Interviewer: A tryptophan, followed closely by a pair of leucines, marks this site on a LysM domain-containing protein from Pluralibacter gergoviae. The target reads: MMTDAIISPEKNAKAVITLWQESINSALNDTAWRFWDGEIQRTVDAYNKHLADTPGYQPLSGTLIKAVLWAETGARHGEWYTRPMRGGASDDDGLCAFLRGTEGGELIIPPAWKLLLLSGSVRTRPEYTLRADVGYLLKQMALFSHQSIVAAGGKIFDITVKPGDSIEKIARHQGATVEVMLRLNPGADLSRLHAGQVLKCRRASIKRCITGWRAMEAETIAQRYGSDDPLYATKLRYAFEVIEKGKAAA

The starting minibinder is: MTAEEKRARFRGNREVFRVQLRAAVPAATDEEIEEALDNMEESVGEEGVGFPEVLELAIRYLRRKVAQR

Predicted complex (target, then binder):
């Protein structure tokens, strides 16, 4: 009996990736692999328009999303026509929470789709599944923090400090935030308030905001979004390069 | 009918839809109602989406928002 009957992980991985790469090389000449191209472009355009003004946003590439589809499923996979971007994904709870708006979905999902990407609709229309999964990728790549946001239509008004007041009490009672009051009163020492002192105030609340973006690089996508596959980043880079070459050869 | 023509038709009926949303979800705030109306205007421009469907989805959206707070 060979003691090497269990093939080394490195040799097995190389054989698996080689077979996969052969299938990807043939994909350029197979119209089934272009099935999603129109919806990919519509999806990418909508997110790019919606997120353009968020801090540090770089436009999402249609080629990158196509490469993700090829790495996750590909046209020979049984879920290609129903859920091409998350083949065999096990974390449907996270996606459902995102679609409800509780994990950044309210910020990421374009207004035109907020009503349309409810969980039930996503299950019945495969193009909605793609839109939802791209949004979930973007959620995984976004940086969120809580910020003081001025209330819409809120006006600046005066407040007179009472004995026993602190800036925290005033902000709480007036529906403001300490940060906004600091900005409105730059010459005041808000840690030492005096009774009768007049401060500028404005209604504000703490709200979740997008404050930045992780780079859309293969290793980061593999870590934060991709299927549990140690070869994922390698597959994604390879598919991306094949798709790019296909554009140049046209 | 183009997407922009559908949105314009929605804008011409915005007050009717506001009344319907207010009646269906009395607990919704004015801010939530206006947000839902803005989302409806954008959604009616999508392919294969009609005004009755968008109204039903907006009511569901508002009920969910009220329930979450």
């Amino acid at each position: 009996m060979m003691t090497d009957a269990i093939i080394s992980p490195e040799k097995n991985a190389k054989a698996v990736i080689t077979l996969w790469q052969e299938s990807i090389n043939s994909a350029l000449n197979d119209t089934a692999w272009r099935f999603w191209d129109g919806e990919i472009q519509r999806t990418v355009d909508a997110y790019n328009k919606h997120l353009a003004d968020t801090p540090g946003y770089q436009p999402l590439s249609g080629t990158l999303i196509k490469a993700v589809l090829w790495a996750e499923t590909g046209a020979r996979h049984g879920e290609w026509y129903t859920r091409p971007m998350r083949g065999g994904a096990s974390d449907d709870d996270g996606l459902c929470a995102f679609l409800r708006g509780t994990e950044g979905g309210e910020l990421i999902i374009p207004p035109a789709w907020k009503l349309l990407l409810l969980s039930g609709s996503v299950r019945t229309r495969p193009e909605y599944t793609l839109r939802a999964d791209v949004g979930y990728l973007l959620k995984q790549m976004a940086l969120f923090s809580h910020q003081s946001i001025v209330a819409a239509g809120g006006k600046i008004f005066d407040i007179t400090v009472k004995p026993g007041d602190s800036i925290e009490k005033i902000a709480r009672h007036q529906g403001a935030t300490v940060e906004v009051m600091l900005r409105l009163n730059p010459g005041a020492d808000l840690s030492r308030l005096h009774a009768g002192q007049v401060l500028k105030c404005r209604r504000a609340s703490i709200k979740r905001c997008i404050t930045g973006w992780r780079a859309m690089e293969a290793e980061t996508i593999a870590q934060r979004y991709g299927s549990d596959d140690p070869l994922y980043a390698t597959k994604l880079r390879y598919a991306f390069e094949v798709i790019e070459k296909g554009k140049a050869a046209a | 009918m183009t997407a922009e023509e559908k949105r314009a038709r929605f804008r011409g009926n915005r007050e009717v839809f506001r009344v319907q949303l207010r009646a269906a979800v009395p607990a919704a705030t004015d801010e939530e109602i206006e947000e839902a109306l803005d989302n409806m205007e954008e959604s009616v421009g999508e392919e294969g989406v009609g005004f009755p469907e968008v109204l039903e989805l907006a009511i569901r959206y508002l009920r969910r928002k009220v329930a979450q707070r």

What kind of evidence do we have?

Designer: Every structure and every shift in binding comes from computation, not measurement. The binder's second and third helices face target W113, L115 and L116. The binder has 69 residues, so higher numbers always belong to the target.

Interviewer: What do K6R and R64M do together?

Designer: K6, in helix 1, has no lasting target contact, while R64, in helix 3, rests against target R100. The pair brings a large predicted gain and becomes the reference. M64 touches R100 and L118, and binder G48 gains a backbone hydrogen bond to R125. Removing a positive charge beside R100 may help, though neither replacement is isolated.

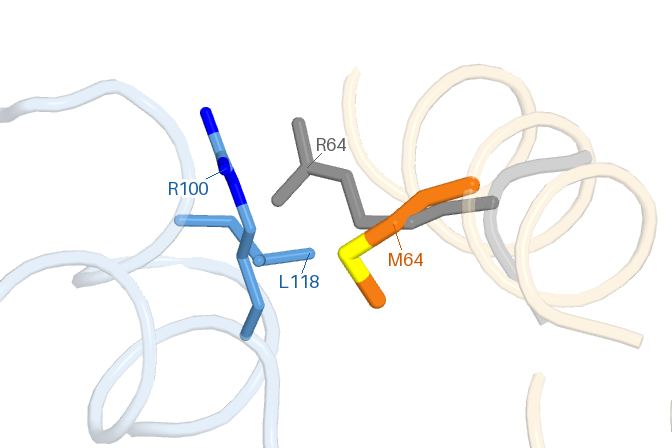
R64M beside target R100 and L118, with the old side chain gray, the new one orange and target residues blue. In every panel, a dashed line is a polar contact in that particular model; the description keeps to bonds found in a majority of the models.

Interviewer: And N39L, in helix 2?

Designer: N39 lies against target K114 and L115. Predicted affinity decreases sharply, and no reliable pose emerges, leaving no contacts to explain why leucine fares poorly in this background.

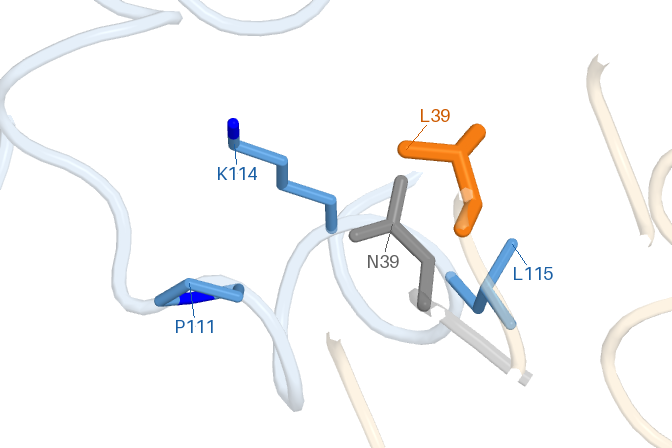
N39L with target P111, K114 and L115.

Interviewer: What about V54K with R60H?

Designer: Both are in helix 3, where V54 grazes L115 and R60 currently holds no steady contact. The mutant is predicted to be strongly deleterious, and its placement is uncertain. Lysine might sit badly near the hydrophobic L115, but either replacement could be responsible.

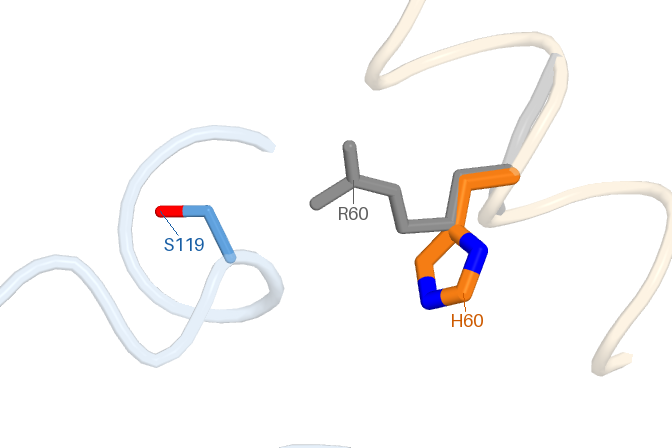
R60H laid onto the reference pose, near target S119.

Interviewer: Suppose R60L accompanies Y61H?

Designer: R60 has no firm partner, and Y61 leans on L115. This is expected to hurt badly. L60 and H61 both reach L118, and H61 keeps L115, but binder M64 loses L118 and V49 loses L116. The new contacts may simply displace better ones.

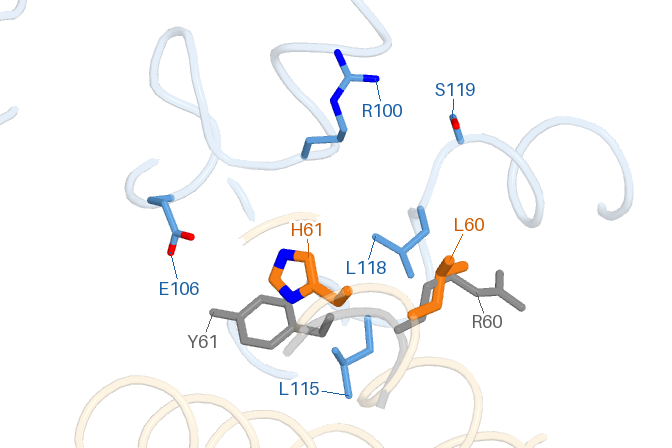
R60L and Y61H with target R100, E106, L115, L118 and S119.

Interviewer: How does Q68M fare?

Designer: Q68, at the end of helix 3, only brushes R100 and T102. The replacement is predicted to be neutral, so the reference stays. Methionine just skims T102, suggesting a position too peripheral to matter much.

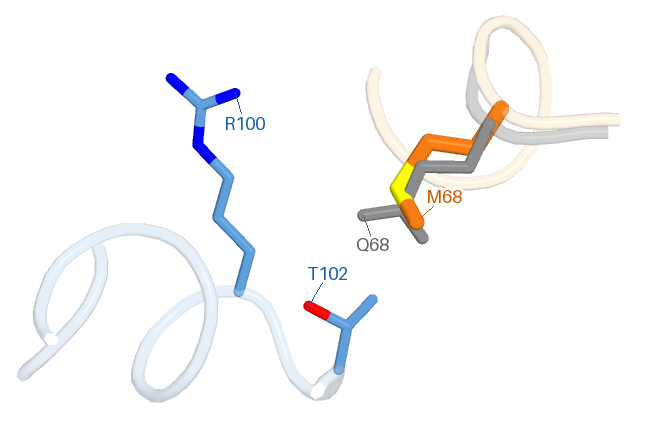
Q68M near target R100 and T102.

Interviewer: And E42D with E47S, in helix 2?

Designer: E42 sits against P111 and A112, while E47 grazes R125. The predicted loss is large. D42 keeps both partners and S47 brushes A112 and L116, but binder E46 loses its packing and hydrogen bond with W113. Shortening these side chains may unsettle the helix beside the tryptophan.

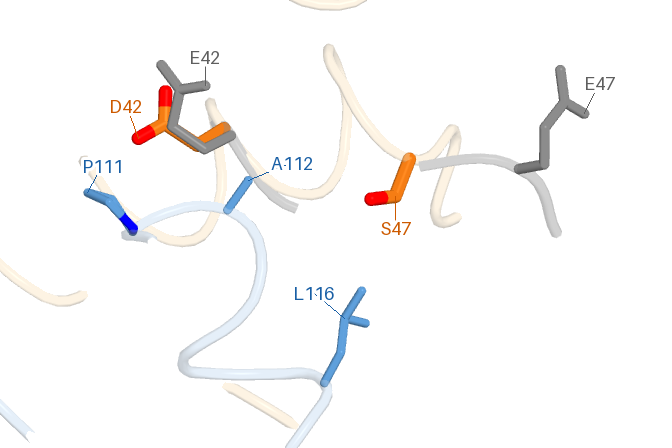
E42D and E47S with target P111, A112 and L116.

Interviewer: What happens with V25A and M64R?

Designer: V25 is a loop residue without steady target contact, and M64 touches R100 and L118. Predicted affinity falls steeply. R64 keeps L118 and hydrogen-bonds to the R100 backbone, yet binder M40 loses L115 and S43 loses L116. That fits a preference for methionine, although V25A could also disturb the fold.

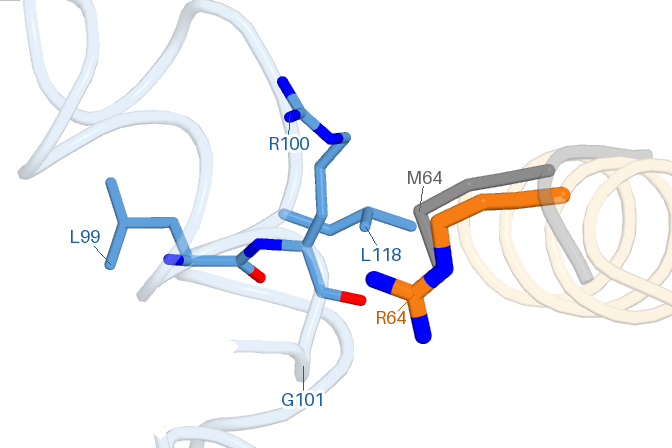
M64R among target L99, R100, G101 and L118.

Interviewer: How about N39I with G48D?

Designer: N39 contacts K114 and L115, and the loop residue G48 makes that backbone bond to R125. The mutant is expected to hurt. I39 keeps both neighbours, D48 loses R125, and binder E47 takes over the W113 hydrogen bond from E46. Giving up glycine's flexibility may reshape the loop, though isoleucine's share is unknown.

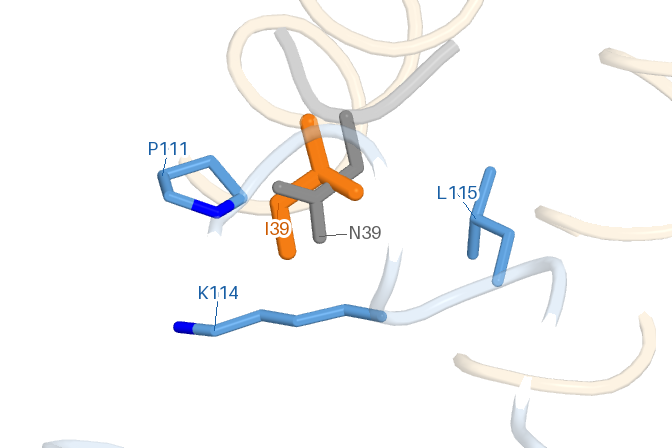
N39I against target P111, K114 and L115.

Interviewer: What does E42D do alone?

Designer: E42 rests on P111 and A112, and shortening it is predicted to be strongly deleterious. Aspartate has the same partners and charge, so I infer that glutamate's reach or greater helix propensity matters. This replacement could account for the earlier loss with E47S.

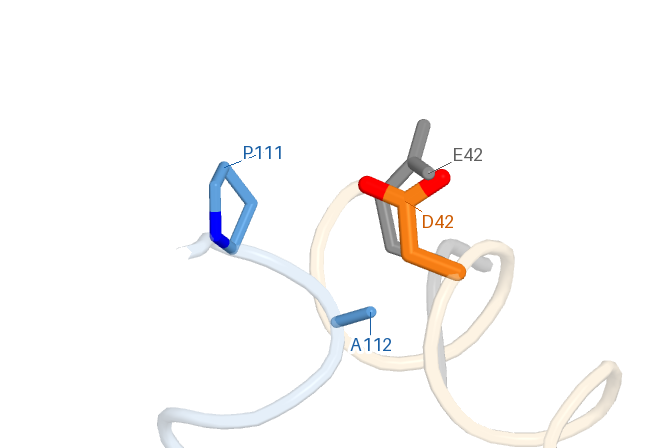
E42D beside target P111 and A112.

Interviewer: And V16S, in helix 1?

Designer: V16 makes no lasting contact with the target. Predicted affinity increases, and this mutant becomes the reference. Serine makes no steady contact either, and the bond from G48 to R125 disappears, so the interface does not explain the result.

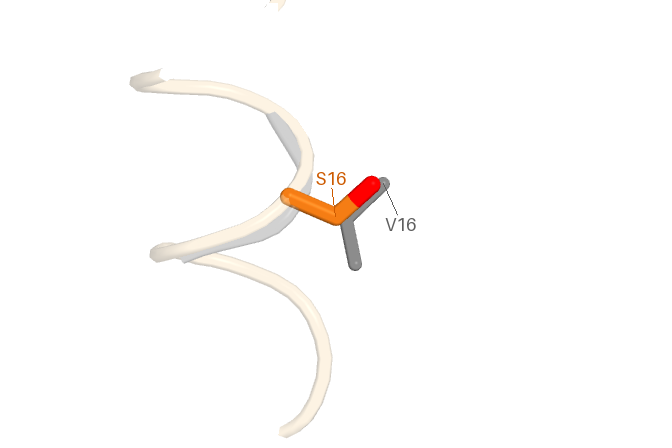
V16S, with no target residue close enough to draw.

Interviewer: What about N39L paired with S43A?

Designer: N39 touches K114 and L115, while S43 hydrogen-bonds to the A112 backbone and rests on L116. The pair is predicted to be beneficial and is carried forward as the reference. L39 adds P111 to its partners, and A43 merely grazes A112. Since N39L alone brings a predicted loss earlier, leucine seems to depend on context. Perhaps alanine lets the helix settle differently, though S16 is also present now.

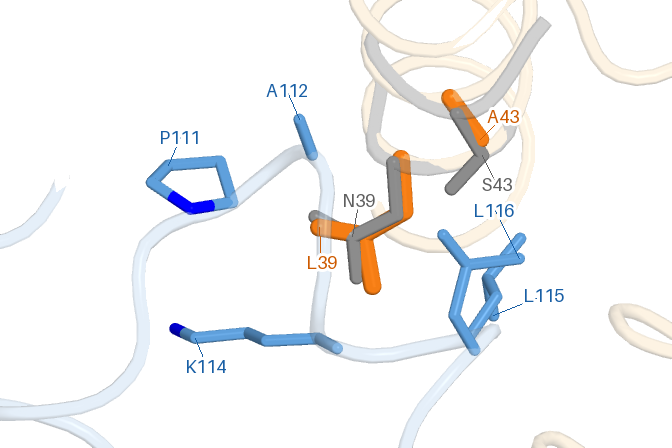
N39L and S43A with target P111, A112, K114, L115 and L116.

Interviewer: Then L39F with A58V?

Designer: L39 covers P111, K114 and L115, while A58, in helix 3, hardly reaches L115. There is a large predicted loss, with no dependable pose. Added bulk around L115 could crowd the interface, but the two effects cannot be separated.

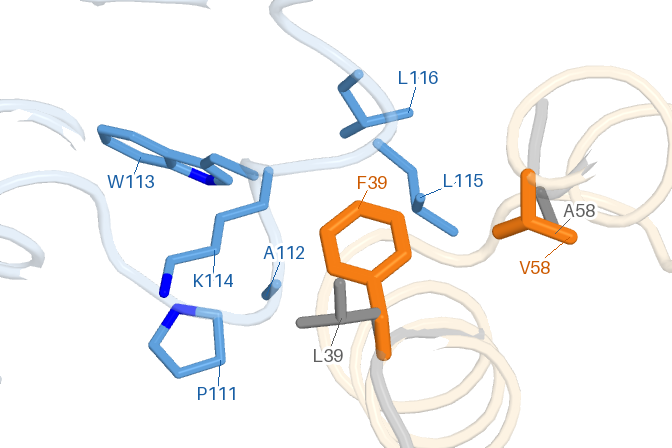
L39F and A58V laid onto the reference pose, beside target P111 through L116.

Interviewer: And L39M with Y61F?

Designer: L39 has those three partners, and Y61 lies on L115. Predicted affinity drops markedly. F61 retains L115, but M39 misses P111, and the salt bridge from binder E47 to R131 goes. Leucine's branched shape or tyrosine's hydroxyl may matter.

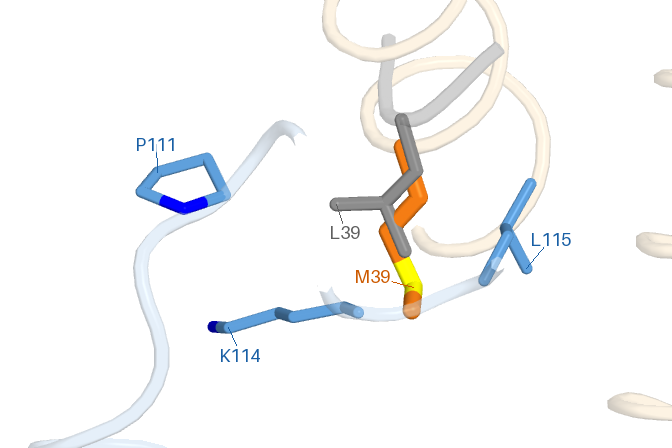
L39M with target P111, K114 and L115.

Interviewer: What comes of L57T and A58F?

Designer: L57, in helix 3, presses on L115, which A58 only brushes. These replacements are expected to hurt greatly, and the pose becomes unreliable. Threonine may cover L115 poorly, or phenylalanine may not fit where alanine sits.

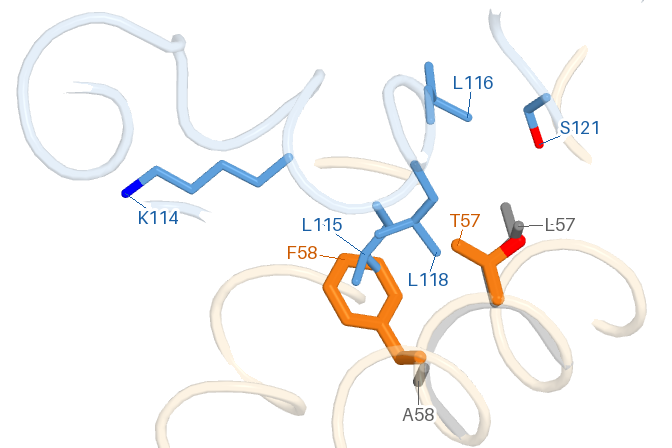
L57T and A58F laid onto the reference pose, near target K114, L115, L116, L118 and S121.

Interviewer: And L57R with A58V?

Designer: Again the old residues meet L115, L57 firmly and A58 faintly. Predicted affinity is essentially unchanged, and the reference stands. R57 lies along L115 and L116 and hydrogen-bonds to both backbones. V58 gains L115 as binder M40 loses it. Arginine's long hydrocarbon stem plausibly substitutes for leucine.

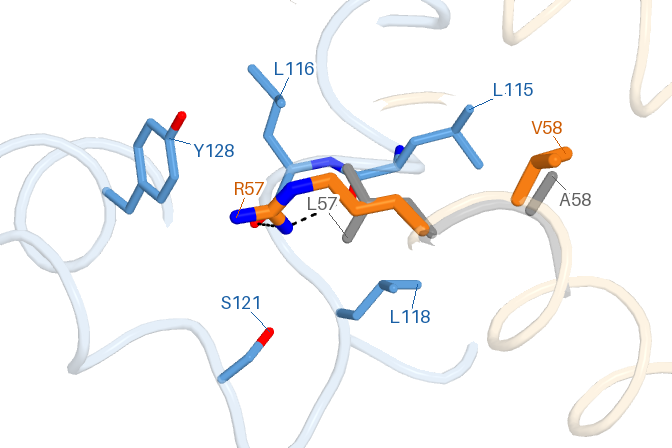
L57R and A58V with target L115, L116, L118, S121 and Y128.

Interviewer: How do V54M and L57W compare?

Designer: V54 skims L115, and L57 sits against it. The mutant is predicted to be highly deleterious. M54 still only skims L115, whereas W57 spreads across L115, L116 and S119. The wider contact does not explain the outcome, though a rigid ring might strain the fit.

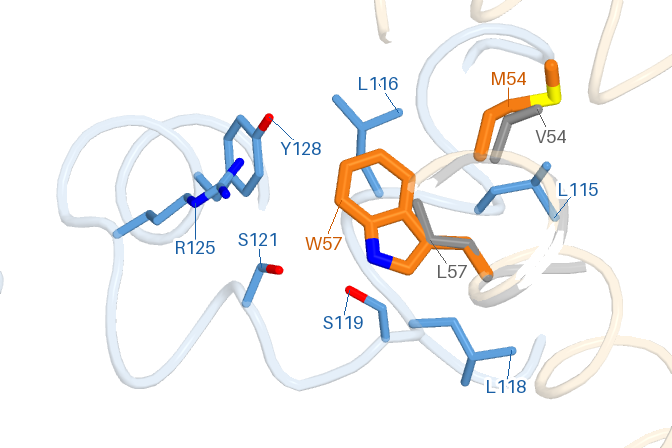
V54M and L57W with target L115, L116, L118, S119, S121, R125 and Y128.

Interviewer: What about R9V, in helix 1?

Designer: R9 has no steady target partner. The predicted loss is nonetheless large. V9 has none either, but binder E46 displaces E47 at W113 and L116. Valine suits helices poorly and may alter the fold, shifting the interface indirectly.

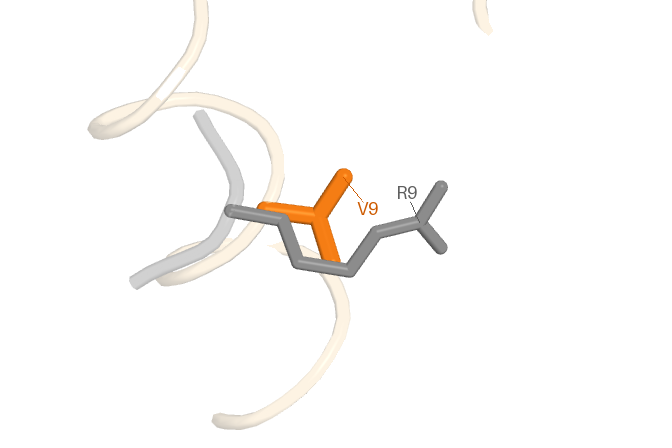
R9V, with no target residue near enough to draw.

Interviewer: Which design is best overall?

Designer: The one carrying K6R, V16S, N39L, S43A and R64M, which has a confidently modelled interface and a large predicted gain over the start: MTAEERRARFRGNRESFRVQLRAAVPAATDEEIEEALDLMEEAVGEEGVGFPEVLELAIRYLRMKVAQR

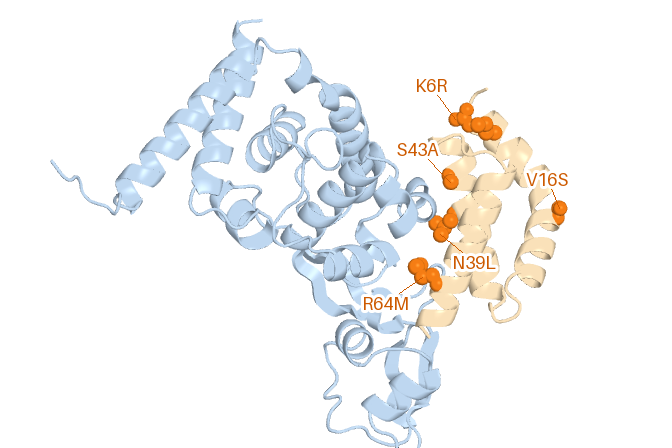
The final complex, with the target pale blue, the binder pale orange and side chains that differ from the start as orange spheres.

Interviewer: So what does this target want from a binder?

Designer: The predictions favor hydrophobic cover for target L115, supplied by binder L39, M40, L57 and Y61. Leucine at 39 is favored only in the background with A43 and S16, and arginine at 57 is tolerated alongside V58. Position 42 favors glutamate over aspartate against P111 and A112. E46 touches A112, while E47 hydrogen-bonds to W113, rests on L116 and forms a salt bridge with R131. R60 meets L118, and an uncharged, flexible M64 appears to suit both L118 and R100.

The predictions disfavor mutants with new aromatic bulk at 39, 57 or 58, and those replacing R60 or Y61, although that evidence all comes from paired replacements. Away from the interface, they favor serine at 16 and arginine at 9, each over valine.